Q: What stands out at this site on the Corynebacterium polyketide cyclase/dehydrase?

A: A valine on a target helix, which the minibinder's first and second helices both press against.

Q: Here is the target: MSFKTENSAAVTIHAGERAILGVVTDLERLPSWNPAFSFVSPPRADGSHALTVQKVLNGTIVAAASETSTGHVVDFEIDIPGLREHSSFLLESQLDGTTRVTHRIRQAGTLSAVIGQREAALVPGKRLARLARFLETES

And the starting binder: SLFELFREALARYRRAVREGGDPDAIFFRRMLLKRMAKVLRAAGVEDPALDDVLAEFADDAPYDDIPDFYPEEIAEYRRQ

Structure prediction before any mutation:
């Protein structure tokens, strides 16, 4: 039994694009703002990180940032038993110094059925809210 | 397969209980197992381990109404 889901959300964060890029690419800091991730290791030689979800699910995460015509995108690949996630943050600077951030999450695997479509649809917005809170309270 | 993940998750849960693991981790393992067992049962899988999990965790919350697996939300749910 295998499912695929794709969900997205967007928010305006009151922080500059460079600050946001620094937070989302610093994978060792991920547990500081998204507590679903209980541990992220230092980078391995191949650039991947060991990761633990909810203290019990072990896997890997890798991120890559690139420029777009309107800003930056950071792509993630997360792999845990029964679930593969490909997700992204698209960062687009606004004229007022804020940043529009779009988060897209694509998930596949047998564990996706246990999460459920309703809960999966909420995840991008919850991650964005946690990211925004982190960036705006650390100013 | 989901059944193979269920069997491994069950073994890890039983080991954690036997060894006195972190209560938050044990709660997450119970929640995951109950949801896995419900999904497998609805898909027509029949196995004594599913019956055992559903019976052993029968008095647990249904876990159908936890919309997110973030630690602070799990902790709030456990305090009920």
């Amino acid at each position: 039994m295998s499912f695929k889901t794709e969900n997205s959300a967007a928010v305006t964060i009151h922080a500059g694009e460079r600050a946001i890029l620094g937070v989302v690419t610093d994978l060792e800091r991920l547990p500081s703002w998204n507590p679903a991730f209980s541990f992220v290791s230092p980078p391995r030689a191949d650039g991947s990180h060991a990761l633990t979800v909810q203290k019990v699910l072990n896997g890997t995460i890798v991120a890559a940032a690139s420029e777009t015509s309107t800003g930056h995108v950071v792509d993630f690949e997360i792999d845990i038993p029964g679930l593969r996630e490909h997700s992204s943050f698209l960062l687009e600077s606004q004229l007022d110094g804020t940043t529009r951030v779009t988060h897209r999450i694509r998930q596949a695997g047998t564990l996706s059925a246990v999460i459920g479509q309703r809960e999966a649809a909420l995840v991008p917005g919850k991650r964005l809210a946690r990211l925004a809170r982190f960036l705006e309270t650390e100013s | 397969s989901l059944f193979e993940l269920f069997r491994e998750a069950l073994a890890r849960y039983r080991r954690a209980v036997r060894e006195g693991g972190d209560p938050d981790a044990i709660f997450f393992r119970r929640m995951l197992l109950k949801r896995m067992a419900k999904v497998l049962r609805a898909a027509g899988v029949e196995d004594p381990a599913l019956d055992d999990v559903l019976a052993e965790f029968a008095d647990d919350a249904p876990y159908d109404d936890i919309p997110d697996f973030y630690p602070e939300e799990i902790a709030e749910y456990r305090r009920q």

How are its mutants judged?

A: Structures and binding changes alike come from computer prediction, not from experiments. Each mutant of the binder is built on and compared with the baseline, the best design so far.

Q: What does R35K/D68F do?

A: R35, on helix 2, hydrogen-bonds to the backbone of target V114 and I115 and pairs with E119; loop residue D68 salt-bridges target K126. The mutant is predicted to stabilize the complex greatly and becomes the baseline. K35 retains only packing on target V114, while F68 lies against I115 and E119. Added hydrophobic contact may outweigh the lost salt bridges, though this pair alone cannot apportion credit.

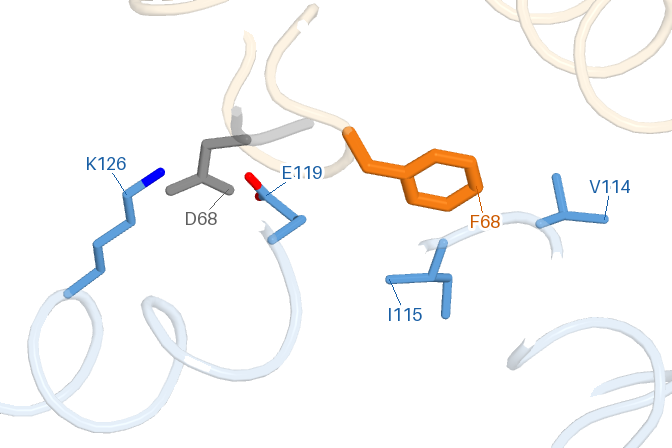
Binder D68F near target V114, I115, E119 and K126, with the old side chain gray, the new orange and target residues blue. These views use one predicted model apiece and draw its polar contacts as dashes; only those that persist from model to model count as bonds in the text.

Q: And L2K/V39M?

A: L2, on helix 1, touches target T110 and V114; V39, on helix 2, touches A113 and V114. A large destabilization is predicted. M39 keeps its partners, but K2 and binder M36 lose target V114, suggesting that the nonpolar cover over that valine matters.

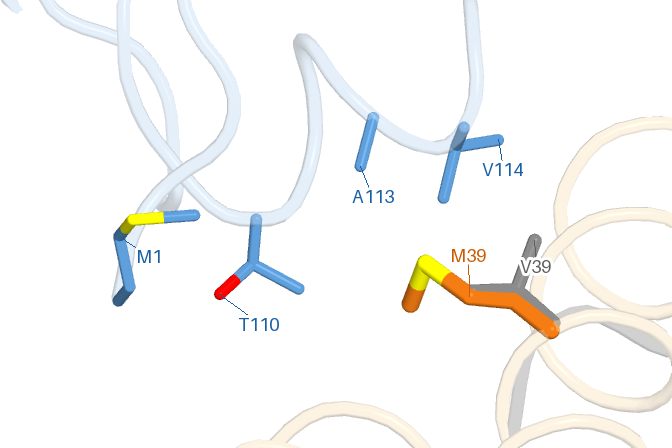
Binder V39M with target M1, T110, A113 and V114.

Q: How about L32I/F69I?

A: L32, on helix 2, grazes target L57, L111 and V114; loop residue F69 rests on target V53, I115 and V123. This pair is predicted to destabilize the complex severely. I32 settles against target V114, but I69 keeps only a backbone hydrogen bond to Q54. Isoleucine probably cannot span the surface the ring covers.

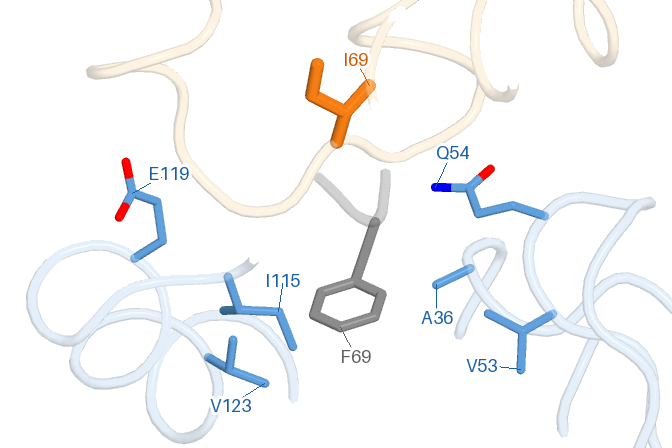
Binder F69I among target A36, V53, Q54, I115, E119 and V123.

Q: What happens with D22Q/E73Q?

A: Loop residue D22 pairs with target K55, and E73, on helix 4, with target K126 and R130. The modelled complex is much less stable. Neither glutamine holds a lasting contact, plausibly because these basic partners favor a charge over a neutral amide.

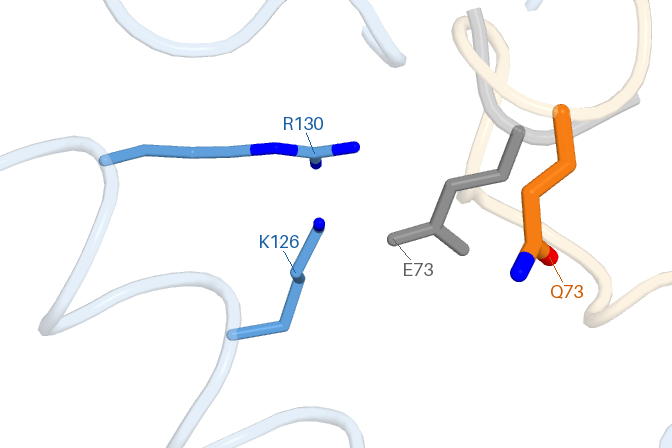
Binder E73Q beside target K126 and R130.

Q: And E72Y/E73Y?

A: Both helix 4 glutamates salt-bridge target R130, and E73 also reaches K126. The tyrosines are predicted to destabilize the complex. Y72 only brushes target R130 and Y73 finds no regular partner, so rings seem a poor substitute for acids here.

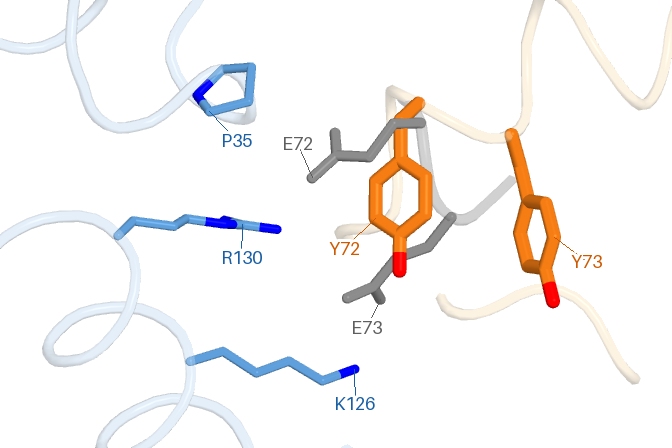
Binder E72Y/E73Y with target P35, K126 and R130.

Q: What about M36Y/F68H?

A: M36, on helix 2, contacts target V114, and F68 contacts target I115 and E119. The prediction is a sharp destabilization. The binder cannot be placed reliably, so there are no trustworthy contacts to explain why.

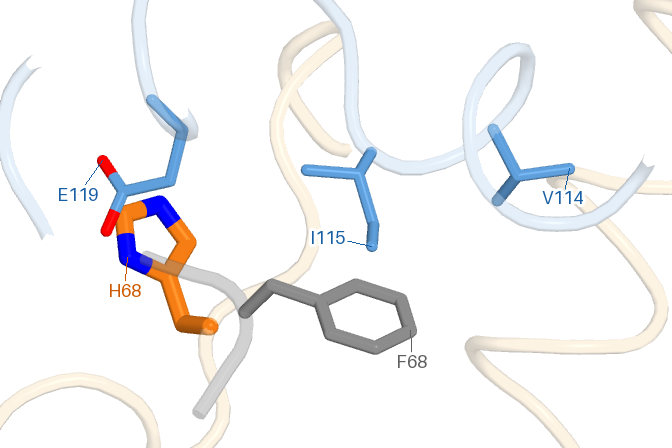
Binder F68H with target V114, I115 and E119.

Q: How does F28Q/L32A fare?

A: F28, on helix 2, covers target Q54, V56 and L57, while L32 lightly touches the hydrophobic surface alongside. Together the mutations are predicted to destabilize the complex greatly. The binding arrangement is again uncertain, though losing nonpolar bulk against the target strand is a reasonable explanation.

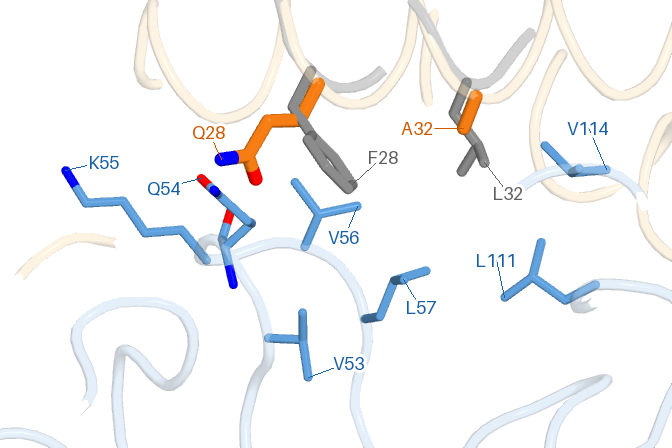
Binder F28Q/L32A laid onto the baseline's pose, with target V53, Q54, K55, V56, L57, L111 and V114.

Q: And D22E/F69N?

A: D22 pairs with target K55, and F69 sits on target V53, I115 and V123. The complex is predicted to lose stability. E22 preserves the salt bridge, whereas N69 trades hydrophobic packing for hydrogen bonds to target E119. As with isoleucine, the missing ring is the likelier cost.

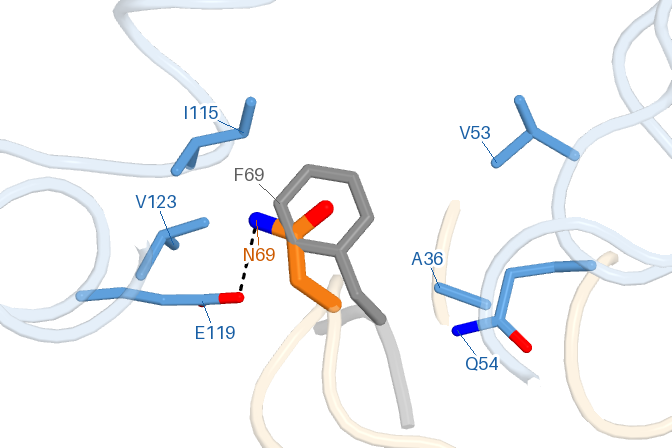
Binder F69N among target A36, V53, Q54, I115, E119 and V123.

Q: What does K35R/F68L do?

A: K35 leans on target V114, and F68 on target I115 and E119. Predicted stability is essentially unchanged, so the baseline stays. R35 regains its bridge to target E119, and L68 still touches I115. This mutant differs from the start only by D68L, which suggests that replacing that aspartate with a hydrophobic residue accounts for the earlier gain.

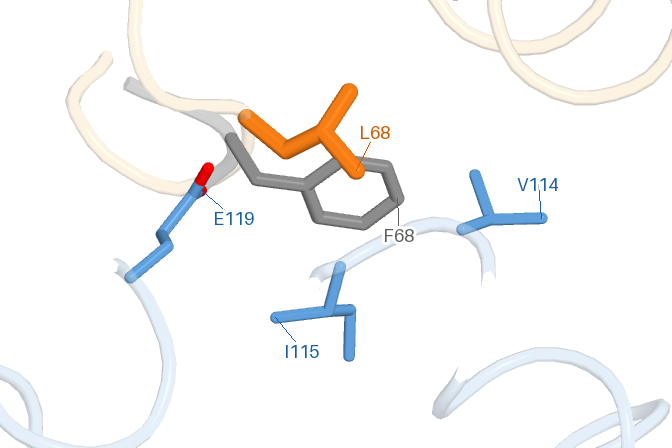
Binder F68L beside target V114, I115 and E119.

Q: How about E72A/I74F?

A: On helix 4, E72 pairs with target R130 and I74 skims target Q54. This mutant is predicted to destabilize the complex. Neither new side chain engages the target consistently, so a salt bridge is apparently given up for little return.

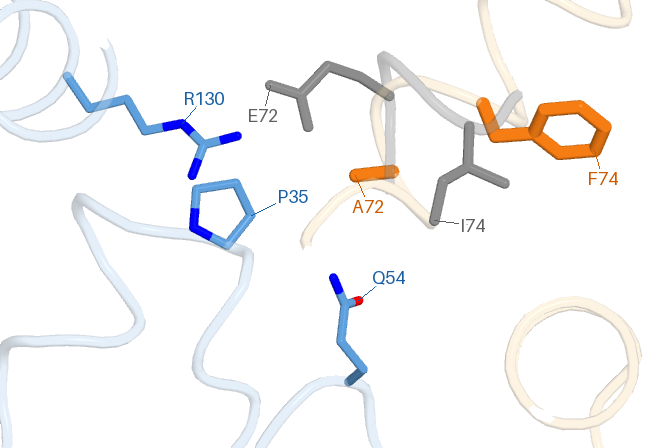
Binder E72A/I74F with target P35, Q54 and R130.

Q: And F28S/E72I?

A: F28 lies across target Q54, V56 and L57, and E72 bridges to target R130. Computed stability falls steeply. S28 hydrogen-bonds to the backbone of target Q54 and still touches V56, while I72 hardly reaches Q54 or R130. Losing the ring and losing the charge may both contribute.

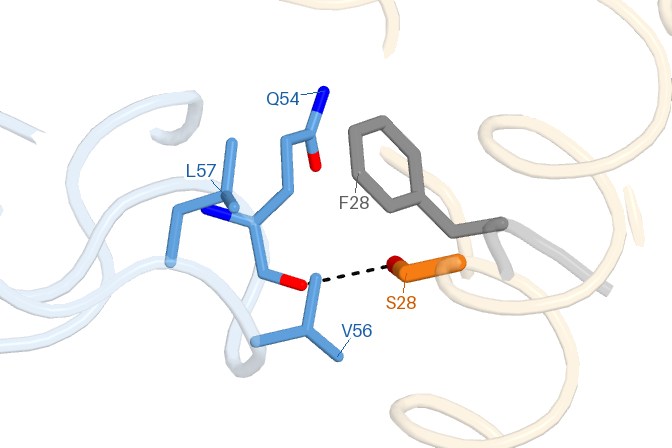
Binder F28S against target Q54, V56 and L57.

Q: What happens with A9L/Y70D?

A: A9, on helix 1, has no regular contact; loop residue Y70 rests on target P35, A36, K126 and R130. The pair is predicted to stabilize the complex, and both mutations join the baseline. L9 reaches target L57, and D70 salt-bridges target K126 and R130. Either the added packing or the matched charge could be responsible. Binder F68 also loses its packing on target I115 and E119.

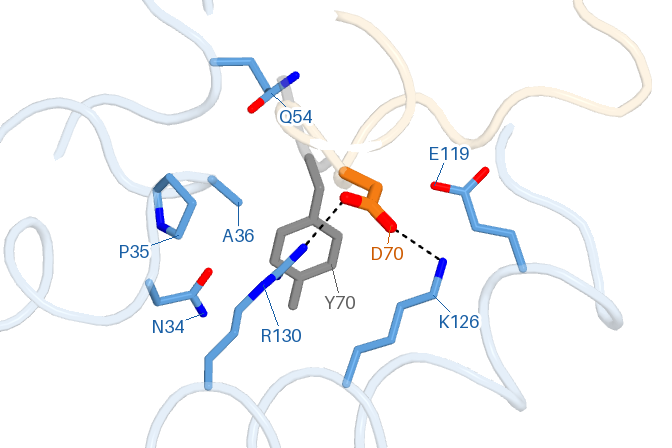
Binder Y70D with target N34, P35, A36, Q54, E119, K126 and R130.

Q: What about D22E/F68R?

A: D22 pairs with target K55; F68 now touches target Q54 and makes backbone hydrogen bonds to Q54 and E119. These mutations are predicted to destabilize the complex strongly. E22 keeps its bridge. R68 pairs with target E119 but loses the backbone bonds and sits near target R118, where like charges probably repel.

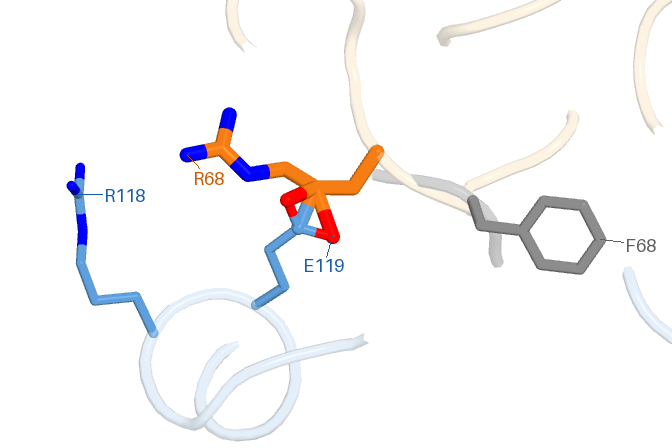
Binder F68R near target R118 and E119, with the old binder laid onto the new pose.

Q: And R29L/P71Y?

A: R29, on helix 2, touches target V56; P71, on helix 4, nestles against target P35, A36 and Q54. Destabilization is predicted. L29 still meets target V56, but Y71 keeps only P35, and binder D70 loses its bridge to target R130. The compact proline may fit this spot better.

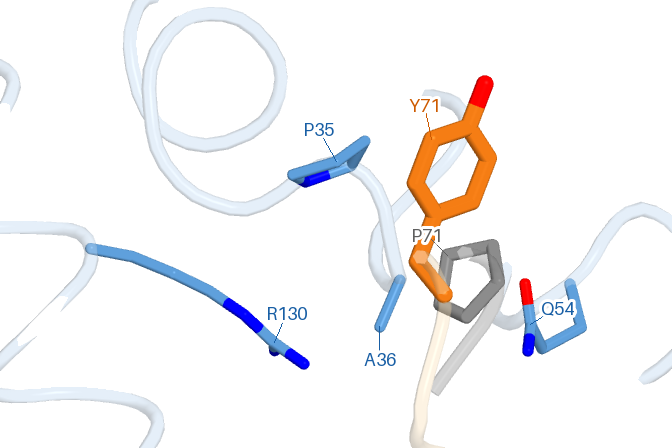
Binder P71Y with target P35, A36, Q54 and R130.

Q: How does D24W/M36W fare?

A: On helix 2, D24 salt-bridges target K55 and M36 touches target V114. The tryptophans are predicted to destabilize the complex. W24 meets target Q54 instead, and W36 adds L111, but binder L2 and L9 lose target V114 and L57, respectively. The bulk may displace helix 1, on top of the lost salt bridge.

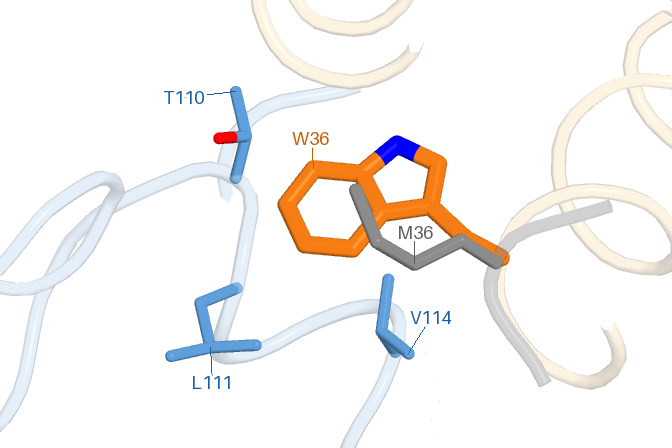
Binder M36W beside target T110, L111 and V114.

Q: What does D24Q/F28H do?

A: D24 pairs with target K55, and F28 covers target Q54, K55 and V56. The modelled complex is about as stable as before, and the baseline stands. Q24 hydrogen-bonds to target K55, while H28 lies on Q54 and V56 and bonds to the Q54 backbone. Histidine may preserve ring packing that glutamine and serine cannot, although their accompanying mutations differ.

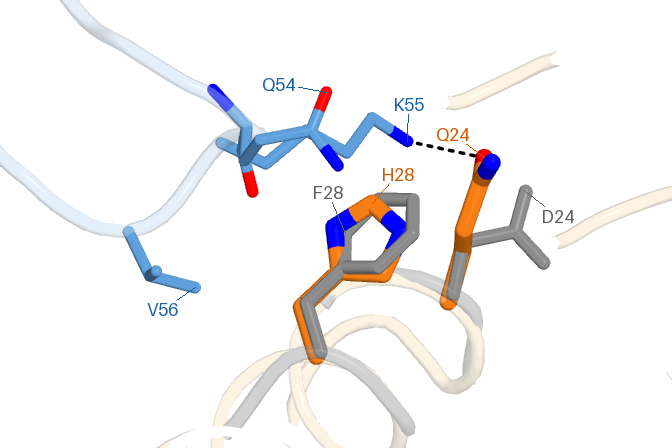
Binder D24Q/F28H with target Q54, K55 and V56.

Q: Which design comes out best overall?

A: A9L/R35K/D68F/Y70D, which has a confidently modelled interface and is predicted to stabilize the complex greatly relative to the start: SLFELFRELLARYRRAVREGGDPDAIFFRRMLLKKMAKVLRAAGVEDPALDDVLAEFADDAPYDDIPFFDPEEIAEYRRQ

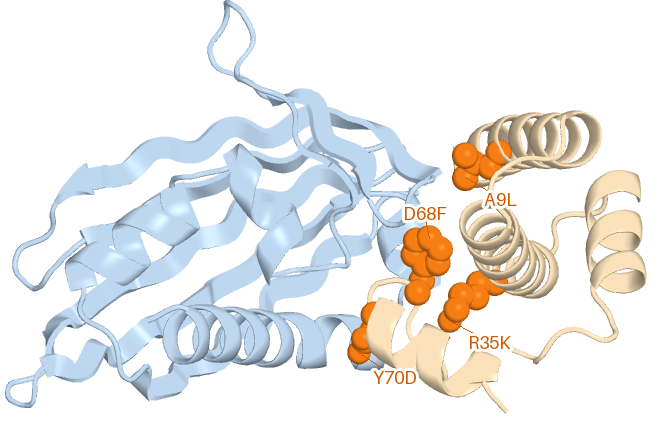
The final complex, target pale blue and binder pale orange, with side chains that differ from the start as orange spheres.

Q: So what does this target want from a binder?

A: The predictions favor a hydrophobic core flanked by acids. Binder L2, M36 and V39 cover target V114, L9 and L32 meet target L57, and a ring at binder position 28 lies on target Q54 and V56. In the binder's loop, they favor phenylalanine or leucine at 68 and phenylalanine at 69, the latter against target V53 and I115.

At the edges, acids at binder 70, 72 and 73 suit target K126, R130 and R133, with binder P71 tucked against target P35 and A36. Target K55 takes an acid at binder 22 and an acid or amide at 24.

Since the mutations come in pairs, most single-position preferences are inferences. With that caution, the predictions argue against charge at binder 68, removing the rings at 28 or 69, neutralizing 72 and 73, and crowding 36 or 71 with large aromatics.